Replacements in a minibinder against a decarboxylase

The target was 2-oxo-4-hydroxy-4-carboxy-5-ureidoimidazoline decarboxylase from Actinomycetota.

Target sequence: MTTATSATLSAHLAQFPDVLEQLTAAHEAAWVTVDPHILELCRLRIASMLGAEAELAIDMPQAALTAEKRSALSQWPLSPLFTESEKACLAFTEEFVIDVASLQENTAMRVGELLGQQELADFVSALLVVEQRIRISLAWQTLFGEDQ

Starting minibinder: QKISAKSSPFNRIILLIRLLKLFISKLNPDDDKEKEMIAILDDLIDRARDVKKFFKDNGLASEADLAADDDN

A model of the two together, with the target as the first chain:
Amino acid sequence: MTTATSATLSAHLAQFPDVLEQLTAAHEAAWVTVDPHILELCRLRIASMLGAEAELAIDMPQAALTAEKRSALSQWPLSPLFTESEKACLAFTEEFVIDVASLQENTAMRVGELLGQQELADFVSALLVVEQRIRISLAWQTLFGEDQ
Amino acid sequence: QKISAKSSPFNRIILLIRLLKLFISKLNPDDDKEKEMIAILDDLIDRARDVKKFFKDNGLASEADLAADDDN
């Protein structure tokens, strides 16, 4: 996977500029409504779970994520590097990626308890946008991209 | 149709995906890859609907989210 694929979605959707513009706007809105550190952890977890190597190579500098924390993400449940709020969001994210219809009430409730009710709504809305962008980009690369 | 800050995020993302489906169906010369991409996009629409249901079930839905314009 090339580093040029850090702009993979933009490159793949360049022939559909109205769609690209709207998806970019939704993506940017997600990053201003949610704590970018938390959203970046969850973005990286989604990309890892889906095997989206090009997405894993992208860095979101506004997240201020250290190399140590990034490398510990695969072991987040047992790592002392993650706060209680971050672990709750990561747990939610993993269930979200697997099957939203099967989300456990306790997982969502825990995020709401730690962030607040409106912040839970903002987080899940942002997470949807992030996940959809990753899945579209991955599918496009897989189906229409050059050699992996 | 442009996405606005006042619309439901579920309606916005679903509309955006439907537009992408439409453009792909008109422009892609590779029918097998086009069909597979469209099927993936249909699944993403279904996932967005699942998130909307999650919002409704958990009391997170706004008035815009409760509007029926994306229930087709």

All structures and binding changes came from computational predictions, and none was measured.

Mutant 1. L60D replaced a binder loop leucine that lay against the target's Gln117, Leu120 and Ala121. The predicted outcome was a loss of binding. Asp60 only grazed Gln117 and Ala121, probably because a short, charged side chain suited this largely nonpolar patch poorly.

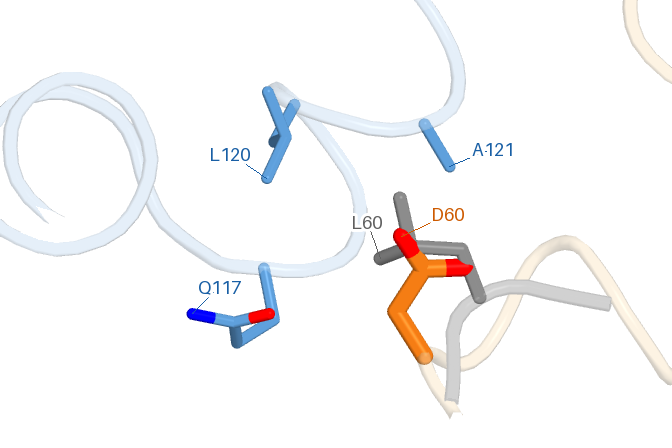
L60D beside the target's Gln117, Leu120 and Ala121, with the old side chain gray, the new one orange and target residues blue. Each close-up shows one of several predicted models, with close polar atoms joined by dashes; the discussion ignores those that don't recur across predictions.

Mutant 2. R12D and L16Y lay in helix 1, and L44F in helix 2. On the target, Arg12 had brushed Ala26, Leu16 had met Val19, Gln22 and Leu23, and Leu44 had met Gln132, Arg135 and Ile136. The mutant was strongly affinity-reducing in the model. Asp12 had no lasting partner, Tyr16 lost Val19, and position 44 lost its backbone hydrogen bond to Gln132. Their separate effects remained unknown.

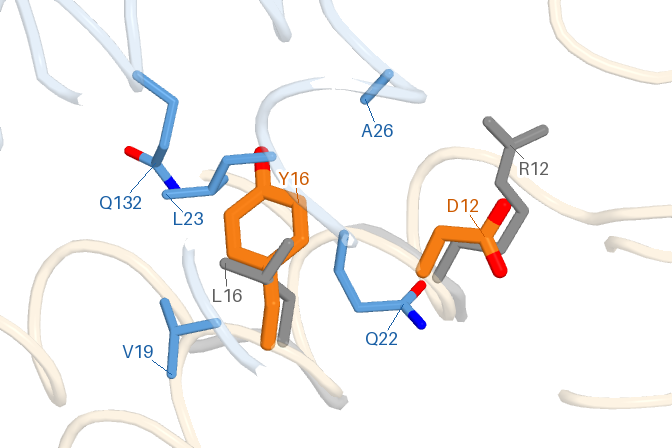
L16Y and R12D with the target's Val19, Gln22, Leu23 and Ala26.

Mutant 3. I3N, L20V and V51P changed a free loop residue, a helix 1 leucine touching the target's Phe16 and Val19, and a helix 2 valine touching its Phe96, Val100 and Leu128. Together they were predicted to be highly detrimental. No reliable complex emerged. Proline may have distorted helix 2, though it was not tested alone.

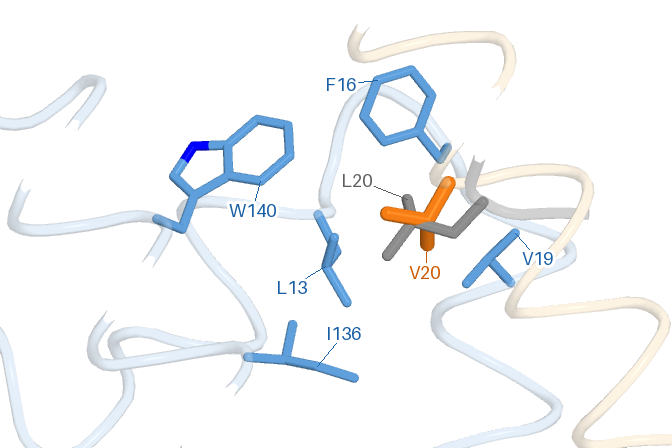
L20V, laid onto the parent's pose, near the target's Phe16, Val19 and Trp140.

Mutant 4. M37H altered a helix 2 methionine nestled among the target's Ala139, Trp140, Leu143 and Phe144. When it was introduced, predicted binding weakened sharply. His37 hydrogen-bonded to Thr142 and the target backbone but left Trp140 and Phe144, while the binder's Lys33 lost its backbone bond to Leu143. Polar bonds apparently could not repay the lost hydrophobic packing.

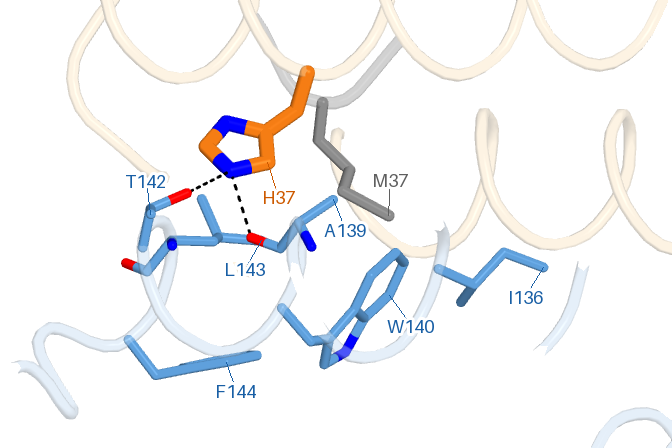
M37H among the target's Ala139, Trp140, Thr142, Leu143 and Phe144.

Mutant 5. E36K, L44F and D50S all fell in helix 2, where Glu36 had touched the target's Leu143, Leu44 the patch around Gln132, and Asp50 Val100. Swapping them in left a weaker predicted binder. Lys36 and Ser50 kept their partners, but the binder shifted, and Phe44 traded Arg135 and Ile136 for Leu128 and Glu131. The ring may have been too bulky.

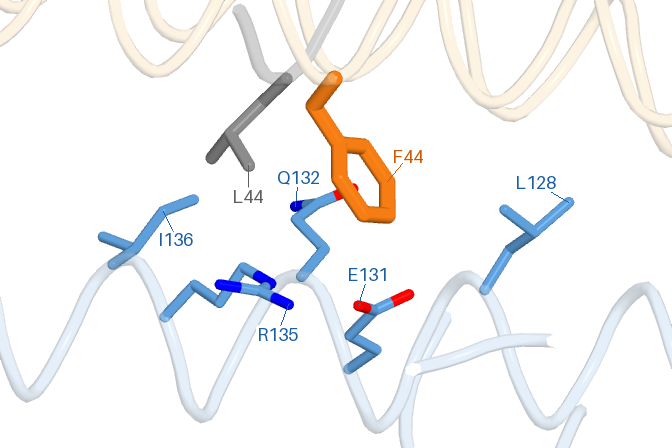
L44F with the target's Leu128, Glu131, Gln132, Arg135 and Ile136.

Mutant 6. S7Q and N28D changed loop residues without lasting contacts, while V51A shortened the valine touching the target's Phe96, Val100 and Leu128. This mutant was predicted to bind less avidly than the parent. Ala51 reached only Phe96 and the loop residues stayed free, suggesting an underfilled hydrophobic pocket.

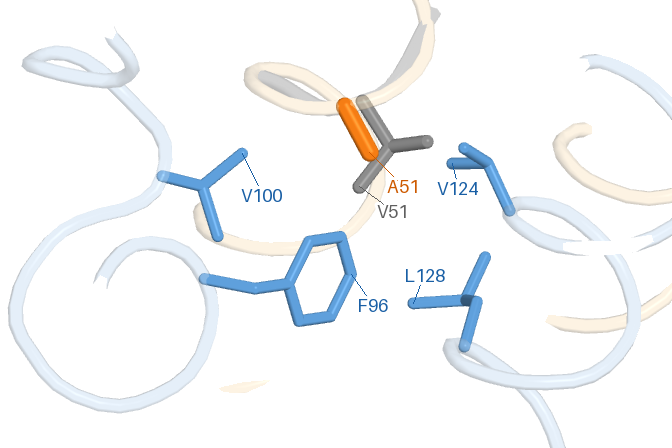
V51A facing the target's Phe96, Val100 and Leu128.

Mutant 7. M37L, L44H and F54L changed the helix 2 residues at the target's Trp140 patch, its Gln132 patch, and its Phe92, Leu103 and Ala108, respectively. The computed outcome was a loss of binding. The binder moved, Leu37 gained Ile136 but lost Ala139 and Phe144, His44 kept only Gln132, and Leu54 only Leu103. Any of these poorer fits could have contributed.

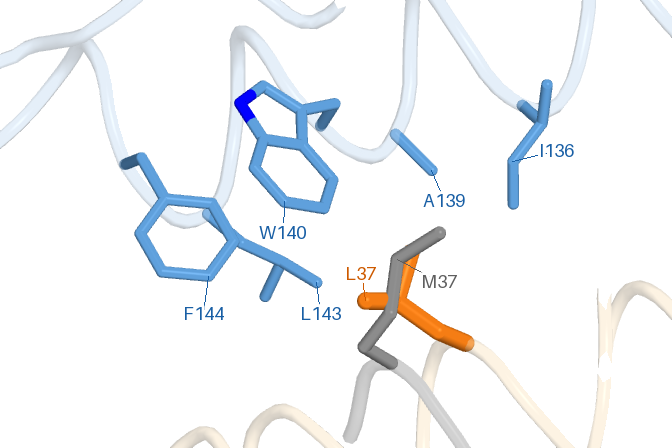
M37L with the target's Ile136, Ala139, Trp140, Leu143 and Phe144.

Mutant 8. K33Q, L44V and F55Y also lay in helix 2. Lys33 had hydrogen-bonded to the backbone of the target's Leu143, Leu44 had covered Gln132, Arg135 and Ile136, and Phe55 had rested on Ala121 and Val124. The combination was markedly affinity-reducing in the prediction. The model could not place the binder with confidence, so contacts offered no explanation.

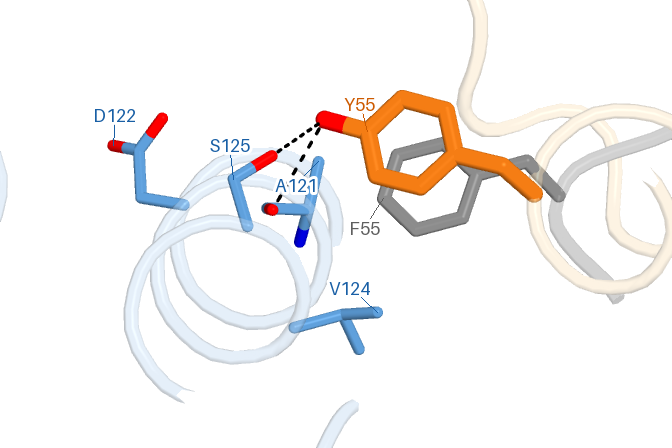
F55Y near the target's Ala121, Asp122, Val124 and Ser125.

Mutant 9. E36K, D42N and V51S replaced the glutamate beside the target's Leu143, an unengaged helix 2 aspartate, and the valine in the Phe96 pocket. They were predicted to be detrimental. Lys36 kept Leu143 and Asn42 stayed free. Ser51, like alanine, lost Val100 and Leu128, again suggesting too little hydrophobic bulk.

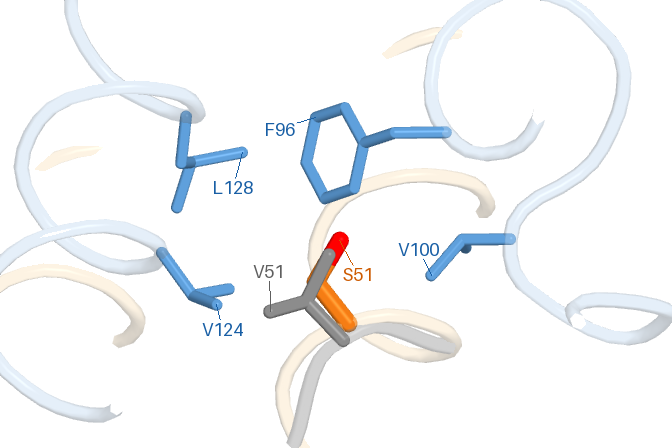
V51S facing the target's Phe96, Val100 and Leu128.

Mutant 10. I24W enlarged a helix 1 isoleucine that touched the target's Trp140. Once it was introduced, modelled binding weakened. Trp24 additionally reached Phe16 and Phe144, but the binder's Leu20 lost the target's Val19. The large ring perhaps disturbed neighboring packing, although the contacts did not settle this.

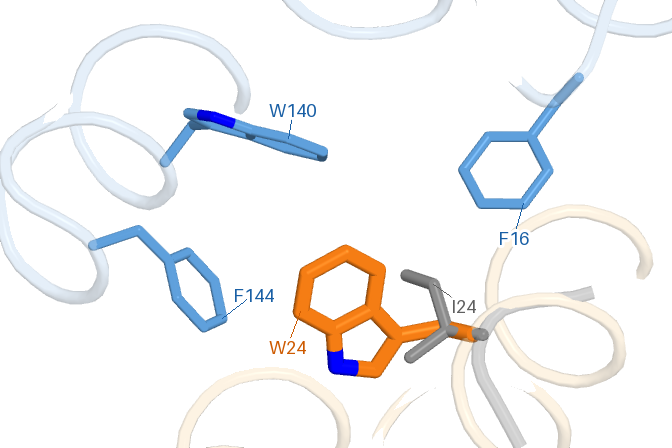
I24W beside the target's Phe16, Trp140 and Phe144.

Mutant 11. R47K changed a helix 2 arginine that hydrogen-bonded to the backbone of the target's Phe96 and formed a salt bridge with Glu131, close to the positively charged Arg135. The swap produced a stronger predicted binder, which became the parent. Lys47 kept both bonds, leaned against Phe96 and Val100, and no longer approached Arg135. It probably preserved the attraction while easing repulsion.

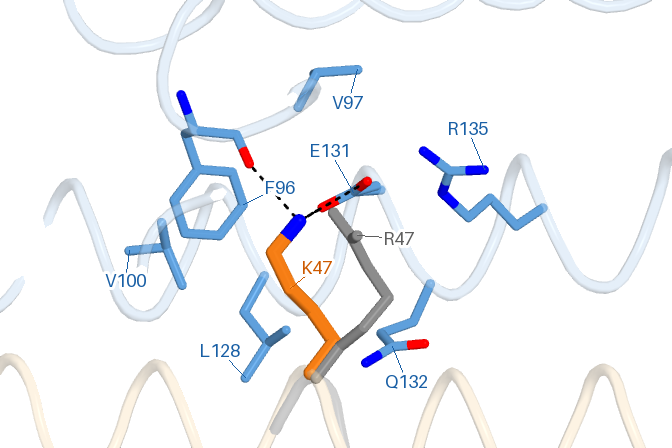
R47K with the target's Phe96, Val100, Glu131 and Arg135.

Mutant 12. L44A trimmed the helix 2 leucine lying across the target's Gln132, Arg135 and Ile136. It was predicted to bind less avidly than the parent. Ala44 retained Arg135 and the backbone hydrogen bond but lost its packing against Gln132 and Ile136. Leucine's size and shape therefore seemed to matter, consistent with the earlier replacements here.

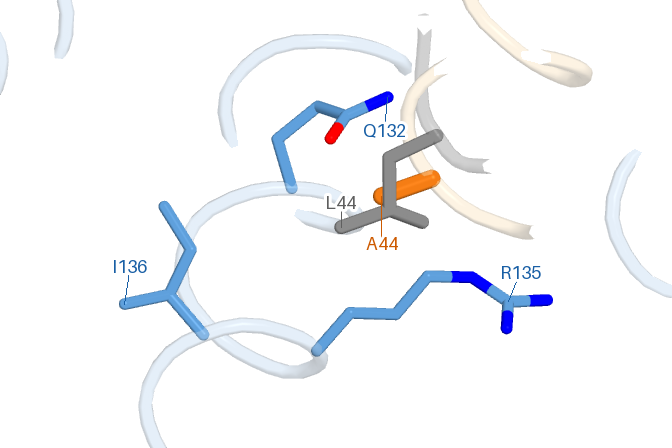
L44A beside the target's Gln132, Arg135 and Ile136.

Mutant 13. K26S, K47Y and V51M replaced a helix 1 lysine touching the target's Phe16, the lysine paired with Glu131, and the valine in the Phe96 pocket. The predicted outcome was a large loss of binding. No dependable binding arrangement was found. Tyrosine could not have supplied the salt bridge, and methionine may have crowded the pocket, but neither was isolated.

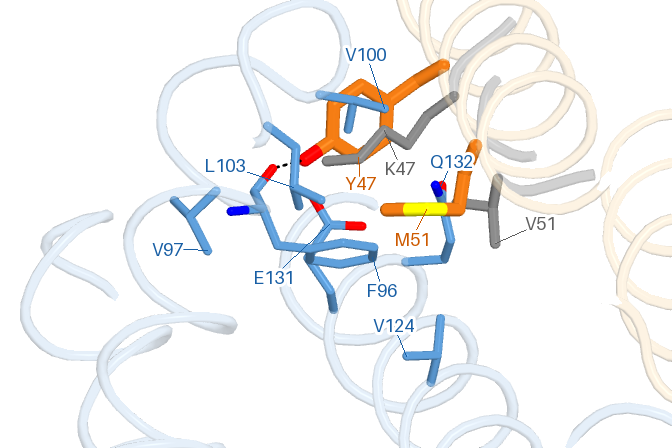
K47Y and V51M near the target's Phe96, Val100, Val124 and Glu131.

Mutant 14. S4N changed an N-terminal loop serine with no lasting target contact. It was essentially affinity-neutral in the model and was not kept. Asn4 also stayed clear of the target, which probably explained the indifference.

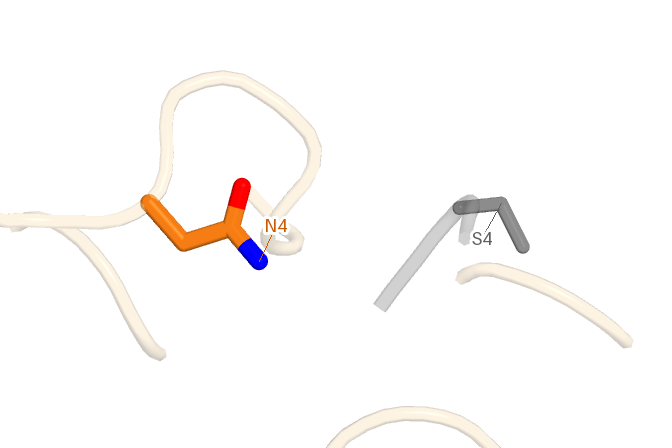
S4N, with the old binder laid onto the new pose and no target residue close enough to draw.

Mutant 15. K2I, F10Y and E36K changed a free loop lysine, a helix 1 phenylalanine on the target's Leu128, and the glutamate beside Leu143. The set was predicted to be beneficial, and all three replacements entered the parent. Tyr10 kept Leu128 and added a backbone hydrogen bond with Ser125, and the binder's Pro9 gained Ala29, Ala30 and Ser125. Ile2 stayed free and Lys36 kept Leu143. Better seating of helix 1 was plausible, but no single replacement could be credited.

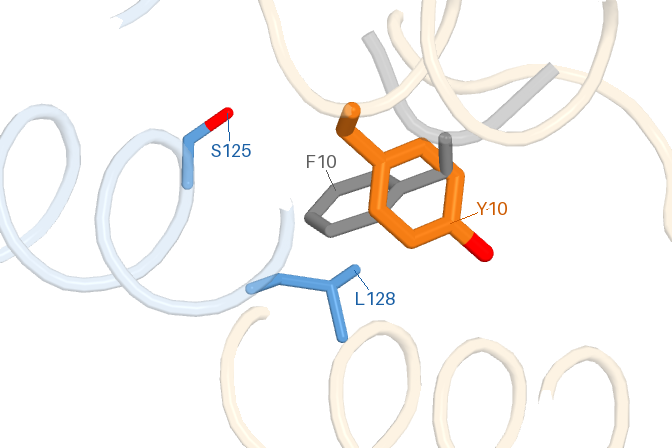
F10Y with the target's Ser125 and Leu128.

Mutant 16. L16F and L20P changed helix 1 leucines, the first touching the target's Gln22 and Leu23, the second its Val19, Ile136 and Trp140. E34D shortened a helix 2 glutamate that skimmed Phe144. With these introduced, predicted binding improved, and the mutant became the parent. The binder shifted, and Phe16 settled among Ala26, Leu128, Val129 and Gln132. Pro20 and Asp34 made only glancing contacts, while the binder's Ile2 and Ile3 reached the target. Proline may have reshaped helix 1 to accommodate the ring, though the effects were inseparable.

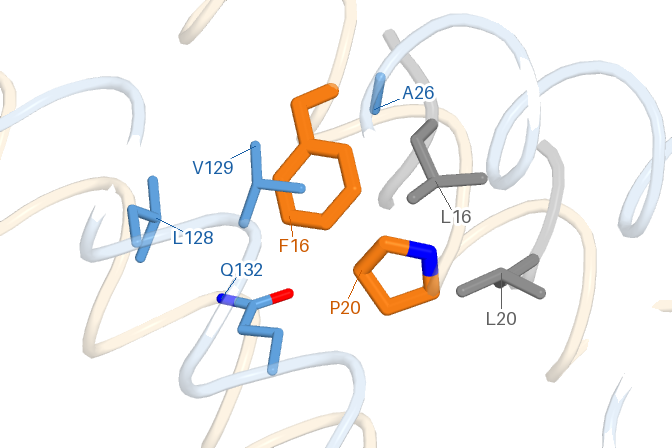
L16F and L20P, with the old binder laid onto the new pose, near the target's Ala26, Leu128, Val129 and Gln132.

Mutant 17. K33E, V51I and L60F replaced the lysine bonded to the backbone of the target's Leu143, the valine in the Phe96 pocket, and the loop leucine on Leu120 and Ala121. Swapping them in left a weaker predicted binder. Ile51 kept its partners and Phe60 added Gln117, but Glu33 lost the hydrogen bond. That loss was one possible cause, and crowding by the larger side chains another.

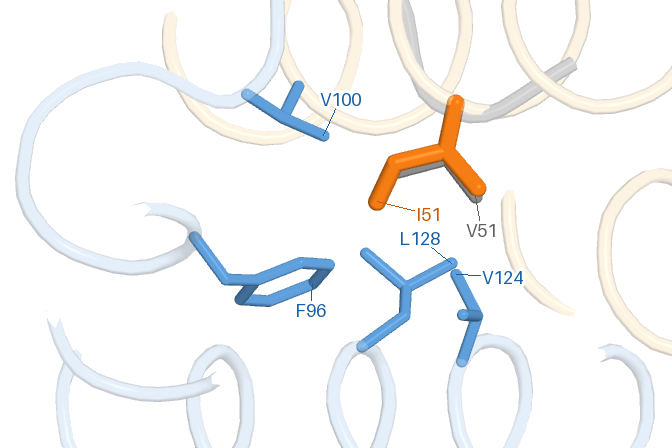
V51I facing the target's Phe96, Val100, Val124 and Leu128.

The best design was mutant 16, carrying K2I, F10Y, L16F, L20P, E34D, E36K and R47K. Its modelled interface was confident, and it was predicted to bind far better than the start.

Final sequence: QIISAKSSPYNRIILFIRLPKLFISKLNPDDDKDKKMIAILDDLIDKARDVKKFFKDNGLASEADLAADDDN

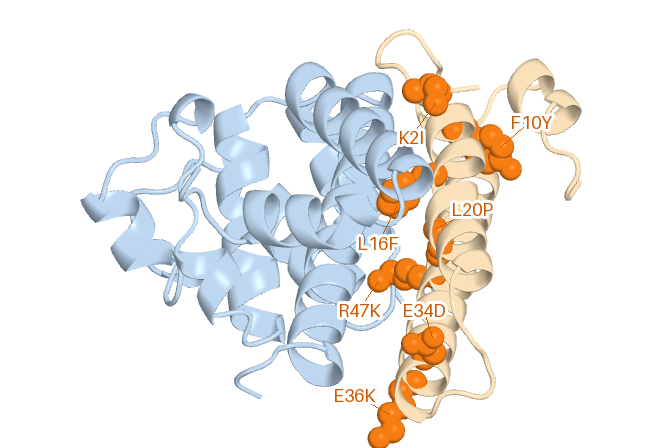
The final complex, with the target pale blue, the binder pale orange and side chains differing from the start as orange spheres.

Overall, the predictions favored well-fitted hydrophobic side chains on the binder: Met37 at the target's Trp140 and Phe144, Leu44 at Gln132 and Ile136, Val51 at Phe96, and Leu60 at Leu120. The aromatic Phe16, Phe23, Phe54 and Phe55 extended this surface, though none was tested alone. Among charged residues, the predictions preferred lysine to arginine at position 47, opposite the target's Glu131. The best design also had Lys33 bonded to the backbone of Leu143, and Arg12 and Lys26 paired with the target's Asp122 and Asp18. The predictions argued against histidine at 37, aspartate at 60, alanine at 44 and tryptophan at 24, and, from combined mutants only, against rings at 44 or small side chains at 51.